Binder design against a MarR-family transcriptional regulator

The target is a MarR-family transcriptional regulator from Microbacteriaceae.

Target sequence: MLGLAAGFERRLGGVLDVNPTDMKAMEHLIQAGSLSPTELAGRLGISTAAATLVVDRLVEVGHVDRRPHPHDRRRVVVVPRPASVGRAMAELMPMIGGVARAADALTDAERAAVTRFLGEVREVYREAAAGPAGSGAAAEPPDGR

Starting minibinder: MKRTKREIKEEMRETIEEFVKVFEEIAFSGDREEGRELYEGFMRKLARLVYELTGNKEIALLLLDIGLER

Here is the predicted structure of the unmutated complex.
């Protein structure tokens, strides 16, 4: 998955000429190499029937193929085409270059401030993604779990 | 020695090209663990290059968090 940012996902969708759901499917497929339709449905948080429609569309536009599962030929896996993977991955270069140029424009003091801010933001998001499993979400003084 | 930004960017391009090449070889296996390991290794290498390119550890760590979150 190329989940660097929502804006990057939109750019990739434009490059591959697919809607946002189909782009997320491509990201999961790139991360895994291949997925069954059921596995893809789980990754997308949608029904298997809906995932089948996503796969049908991606096959029609030429981004994926259905192939027999290598260990059980009665099962099917969805495999992204290398050309589509290459087109999507090529978009990483200009985006990273832009981030590097923005970083170069900062003074040392500004860089330190941005680094601290990003670190704090990352911690906020990490805590939220880990869930409320006994962390500080309930006003109780936790022991660091 | 890998101090110039152009050299780092060229290594990034090579890293991306290698990922696509190996991805093509693995895609036919259907092995979810092998595919996941390839992607995770790629993301970690990319993050190290981003750290070297930007001089910013938190940008590199953010890339890892986004890329590996699912």

All structures and effects described here come from computer prediction rather than measurement, and real binding may differ.

The first variant changes phenylalanine 42 to glycine in the binder's second helix, where the ring lies against the target's Met89 and Leu92. With this replacement, predicted affinity falls, and the starting design remains the reference. The model cannot place the variant reliably. Glycine probably leaves a hydrophobic gap and may also loosen the helix.

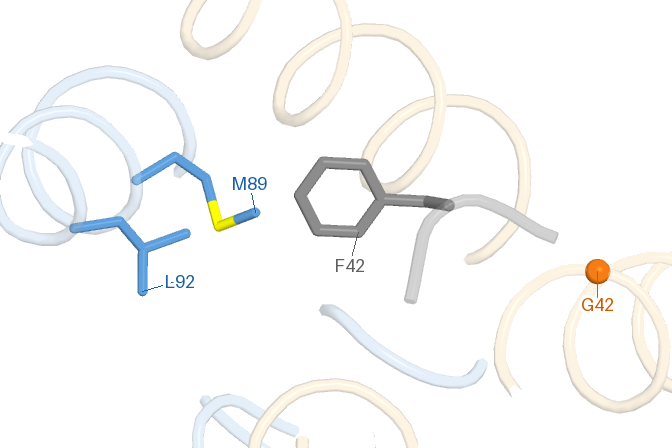
Phenylalanine 42 to glycine, laid onto the reference pose near the target's Met89 and Leu92, with the old side chain gray, the new one orange and target residues blue. These views use one predicted model apiece and draw its polar contacts as dashes; the text counts only contacts that most of the models share.

In the same helix, Tyr39 rests on the target's Gln31. For tyrosine 39 to methionine, predicted binding is lower, and the reference stays. The binder's position becomes uncertain, perhaps because a flexible chain cannot stand in for the broad, flat ring.

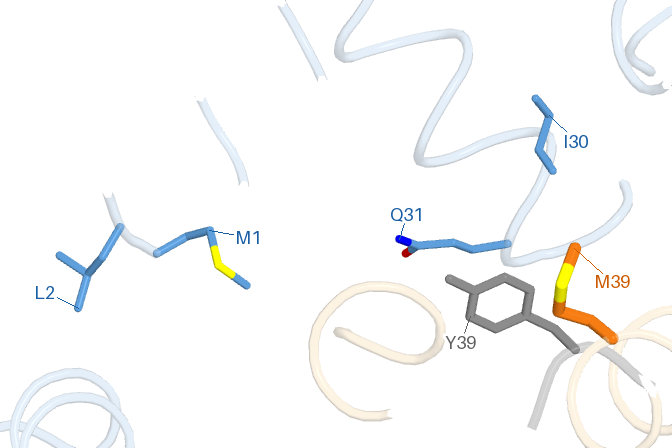
Tyrosine 39 to methionine, with the target's Met1, Leu2, Ile30 and Gln31.

Glycine 35 to serine alters a second-helix position that only grazes the target's Gln31 and Ala32. The change is predicted to help binding and becomes the reference. Serine sits against Ala32 and hydrogen-bonds to its backbone, suggesting that a small polar group fits here. The binder's Phe28 also reaches target Val79, and its Arg32 bonds to the backbone of target Ser34.

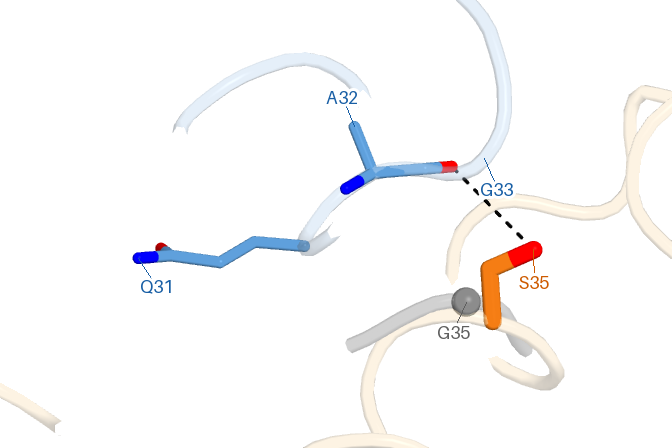
Glycine 35 to serine, with the target's Gln31, Ala32 and Gly33.

The next variant pairs isoleucine 16 to valine with alanine 27 to glutamate, both in the first helix. Ile16 contacts the target's Met89 and Met93, and Ala27 its Gly33. The computed effect on binding is unfavorable, so neither is kept. No dependable complex emerges. Valine may fall short of the methionines, or glutamate may crowd the loop at Gly33.

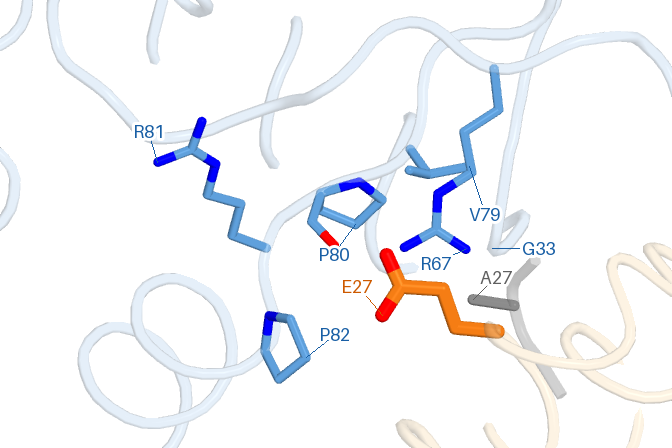
Alanine 27 to glutamate, with target residues including Gly33, Arg67 and Val79.

In the third helix, leucine 63 to phenylalanine comes with glycine 67 to methionine. Leu63 has no lasting target contact, and Gly67 just brushes the target's Gln31. When both go into the binder, predicted affinity rises, giving a new reference. Phe63 settles on the target's Met95 and Ile96, and Met67 on its Leu92, while the binder's Phe42 and Leu46 lose their hold on Leu92 and Ile96, respectively. The larger side chains likely cover this hydrophobic patch better, though their separate contributions are unknown.

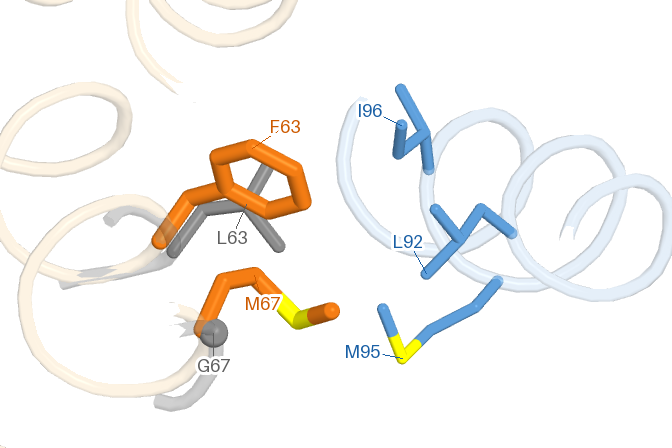
Leucine 63 to phenylalanine and glycine 67 to methionine, with the target's Leu92, Met95 and Ile96.

Phenylalanine 23 to leucine is combined with phenylalanine 63 to isoleucine. Phe23, in the first helix, touches the target's Ile30, Gly33, Pro80 and Val85, and Phe63 its Met95 and Ile96. For this pair, predicted binding is much lower, and the reference stands. Leu23 retains only Val85, and Ile63 trades Met95 for Val99. The binder's Phe19, Glu58 and Ile59 also lose contacts. The fit seems to shift widely, but neither replacement can be singled out.

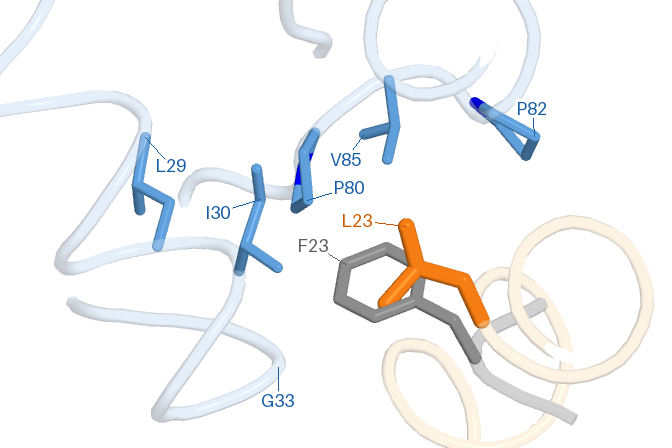
Phenylalanine 23 to leucine, with target residues including Ile30, Gly33, Pro80 and Val85.

Another variant has serine 35 to glutamate and leucine 61 to glutamine. In this reference, Ser35 lightly touches the target's Gln31 to Gly33, and Leu61, in the third helix, leans on its Arg122. The change hurts predicted binding and is dropped. Glu35 only skims the target, Gln61 still meets Arg122, and the binder's Ser29 gains a backbone hydrogen bond to target His71. These contacts do not explain the decline.

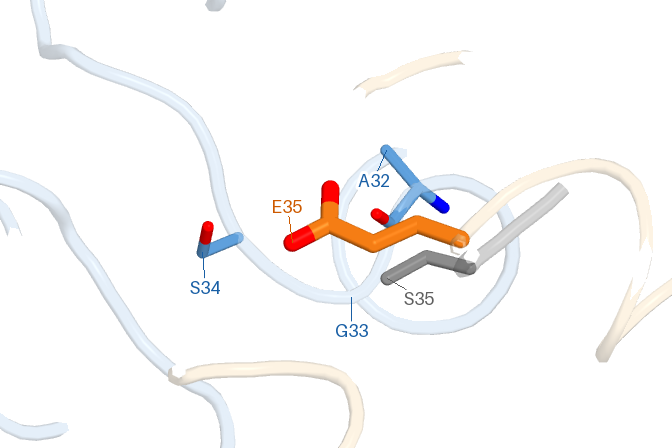
Serine 35 to glutamate, with the target's Ala32, Gly33 and Ser34.

Phenylalanine 19 to tryptophan accompanies leucine 62 to valine. Phe19, in the first helix, nestles among the target's Ile30, Val85 and Met89, while Leu62, in the third, touches its Met1. The expected effect on binding is unfavorable, and the reference is unchanged. Trp19 keeps the same partners, Val62 meets Arg122 instead, and the binder's Tyr39 loses target Ile30. The bigger ring may displace its neighbors, although valine could also be responsible.

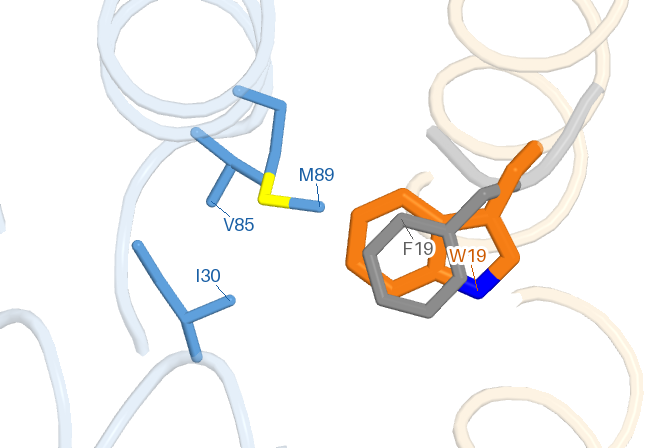
Phenylalanine 19 to tryptophan, with the target's Ile30, Val85 and Met89.

Valine 20 to tyrosine and serine 29 to arginine both lie in the first helix. Val20 contacts the target's Pro82 and Val85, and Ser29 is just within reach of its Pro70. With these in the binder, modelled affinity falls, so they are set aside. Tyr20 exchanges Val85 for Gly86, and Arg29 remains marginal. Tyrosine may be too bulky so close to the target's helix, but it is not tested alone.

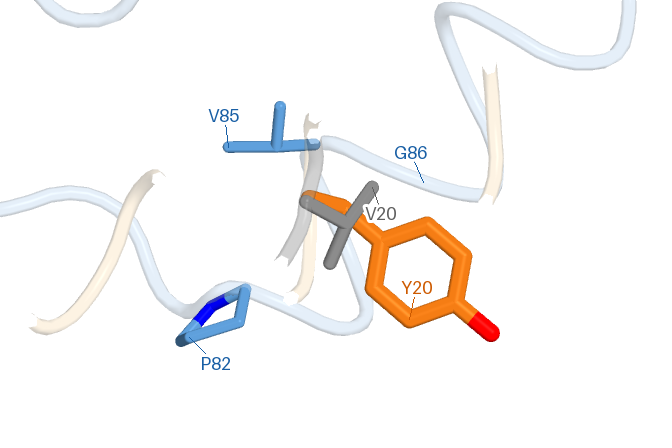
Valine 20 to tyrosine, with the target's Pro82, Val85 and Gly86.

Next come phenylalanine 23 to asparagine and glutamate 24 to alanine. Phe23 still spans the target's Ile30, Gly33, Pro80 and Val85, and Glu24 lies on its Pro82. For these replacements, computed binding is higher, and the variant becomes the reference. Asn23 only grazes Ile30 and Val85, Ala24 keeps Pro82, and the binder's Ser35 rests on target Ala32 again. The ring at 23 is apparently dispensable here. Alanine may suit the nonpolar proline better than glutamate does, but the contacts leave the gain largely unexplained.

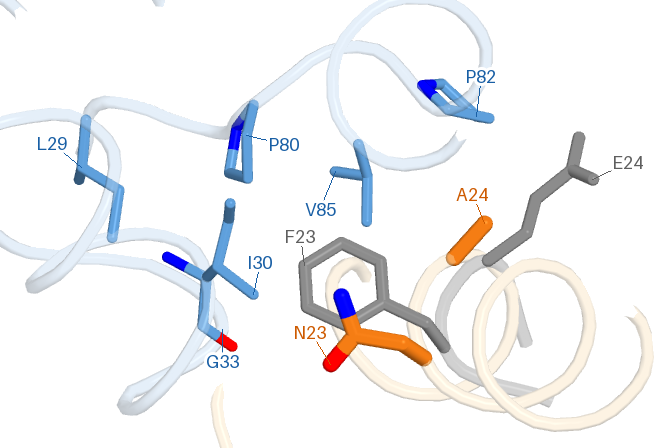
Phenylalanine 23 to asparagine and glutamate 24 to alanine, with target residues including Ile30, Pro82 and Val85.

Tyrosine 51 to glutamate affects a second-helix residue with no consistent target contact. The change is about neutral for predicted binding and is not carried forward. Glutamate also stays clear of the target, which probably explains why it matters so little.

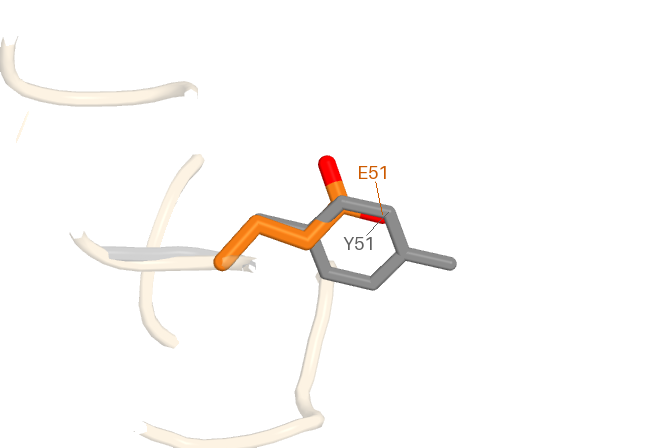
Tyrosine 51 to glutamate, with no target residue close enough to draw.

Isoleucine 16 to tyrosine is paired with isoleucine 66 to glutamate. Ile16 lies on the target's Met89 and Met93, while Ile66, in the third helix, brushes its Met1 and Ala5. The predicted effect on binding is strongly unfavorable, and the reference holds. The model finds no settled arrangement. Tyrosine may overfill the space by the methionines, or glutamate may put a charge in nonpolar surroundings.

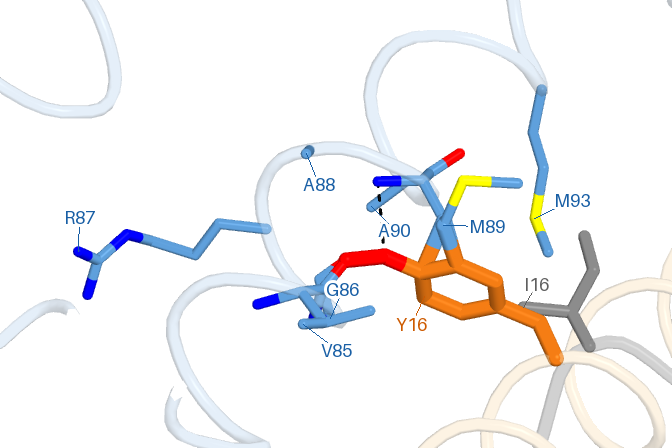
Isoleucine 16 to tyrosine, with target residues including Gly86, Met89, Ala90 and Met93.

In the first helix, methionine 12 to arginine comes with phenylalanine 28 to isoleucine. Met12 covers the target's Met93 and Ile96, and Phe28 lies along its Arg67. When both are introduced, predicted affinity falls sharply, and neither is retained. The placement is unreliable. A charge on the hydrophobic patch could be costly, as could removing a ring from beside the target's arginine.

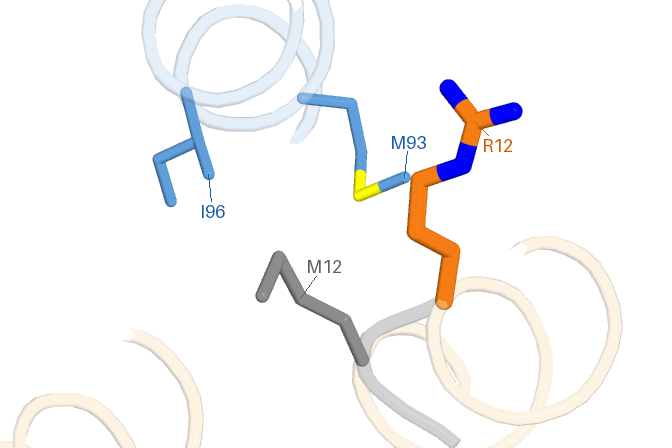
Methionine 12 to arginine, laid onto the reference pose near the target's Met93 and Ile96.

Asp65, in the binder's third helix, forms a salt bridge with the target's Arg122. For aspartate 65 to phenylalanine, expected binding is far lower, so the aspartate stays. Phenylalanine finds no stable partner, and the binder's Met12 and Tyr39 lose target Met93 and Ile30, respectively. The charge pair likely anchors this helix and helps align the rest.

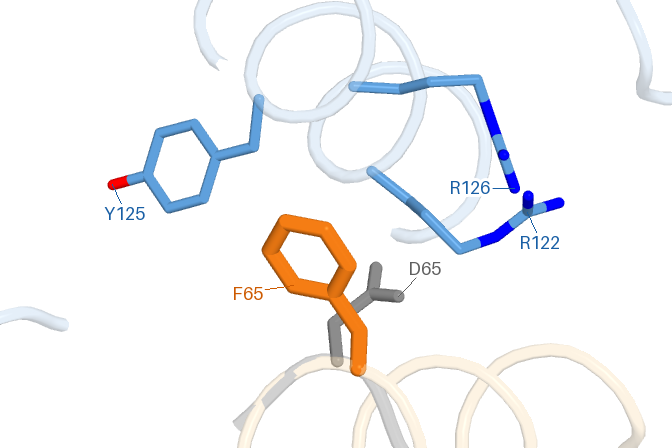
Aspartate 65 to phenylalanine, with the target's Arg122, Tyr125 and Arg126.

A further variant combines phenylalanine 19 to leucine and alanine 24 to valine. Phe19 now contacts the target's Ile30 and Met89, and Ala24 its Pro82. The change badly hurts predicted binding and is discarded. The model cannot seat this binder with any certainty. Leucine may underfill the ring's space, or branched valine may sit poorly in the helix.

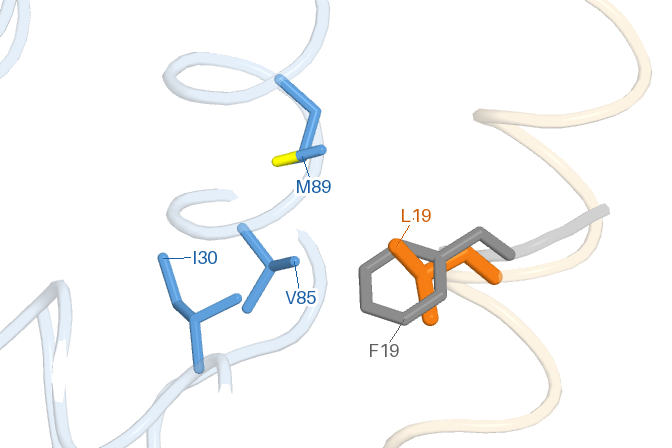
Phenylalanine 19 to leucine, with the target's Ile30, Val85 and Met89.

Arginine 32 to glutamine and leucine 46 to methionine both fall in the second helix. Arg32 bonds to the target's Ser34 backbone, touches its Leu35 and forms a salt bridge with its Glu39, while Leu46 just reaches its Leu92. The computed effect on binding is favorable, and this becomes the reference. Gln32 hydrogen-bonds to the Ser34 backbone and Glu39, and Met46 lightly touches Leu92 and Ile96. The binder's Met43 and Phe63 gain target Leu92, and its Arg13 gains target Met93. Glutamine may avoid repulsion from the target's nearby Arg43, or methionine may let the hydrophobic residues settle more closely.

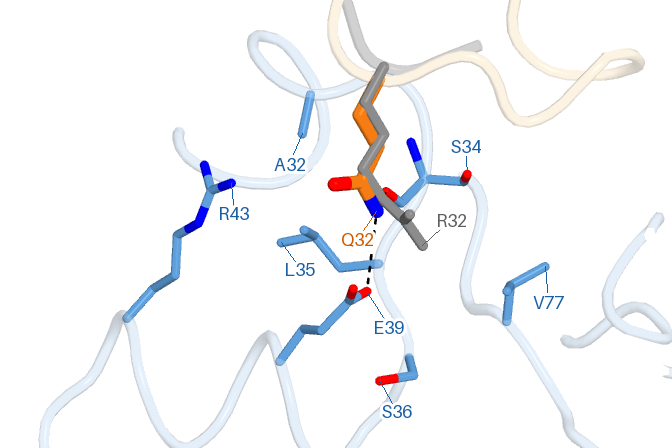
Arginine 32 to glutamine, with target residues including Ser34, Leu35, Glu39 and Arg43.

This last variant is the best overall, with a confidently modelled interface and far better predicted binding than the start. It carries the new residues Asn23, Ala24, Gln32, Ser35, Met46, Phe63 and Met67.

Final binder: MKRTKREIKEEMRETIEEFVKVNAEIAFSGDQEESRELYEGFMRKMARLVYELTGNKEIALLFLDIMLER

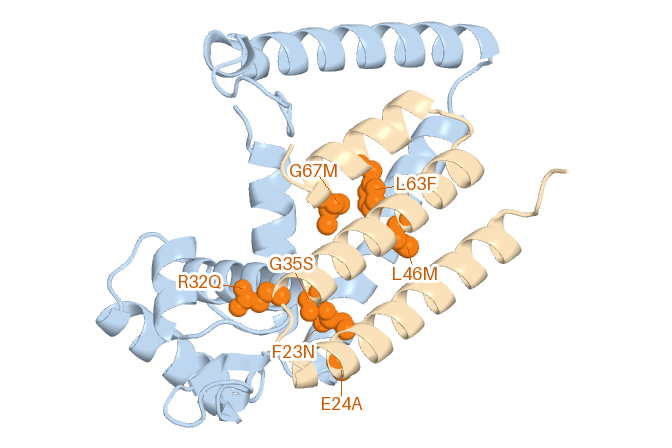
The final complex, with the target pale blue, the binder pale orange and side chains that differ from the start as orange spheres.

The predictions favor hydrophobic cover over the target's Met89, Leu92, Met93, Met95 and Ile96, supplied by the binder's Met12, Ile16, Phe19, Phe42, Phe63 and Met67. They also favor Tyr39 beside target Ile30 and Gln31, and the acidic Asp65 facing target Arg122. Near the target's Ala32 to Glu39, neutral hydrogen-bonding side chains do well at binder positions 32 and 35, and compact ones appear to suit 20, 24 and 27.

The clearest things to avoid are glycine at binder position 42, methionine at 39 and phenylalanine at 65. Resizing 16 or 19 and adding charge at 12, 27, 35 or 66 also look unfavorable, though that evidence comes only from paired replacements.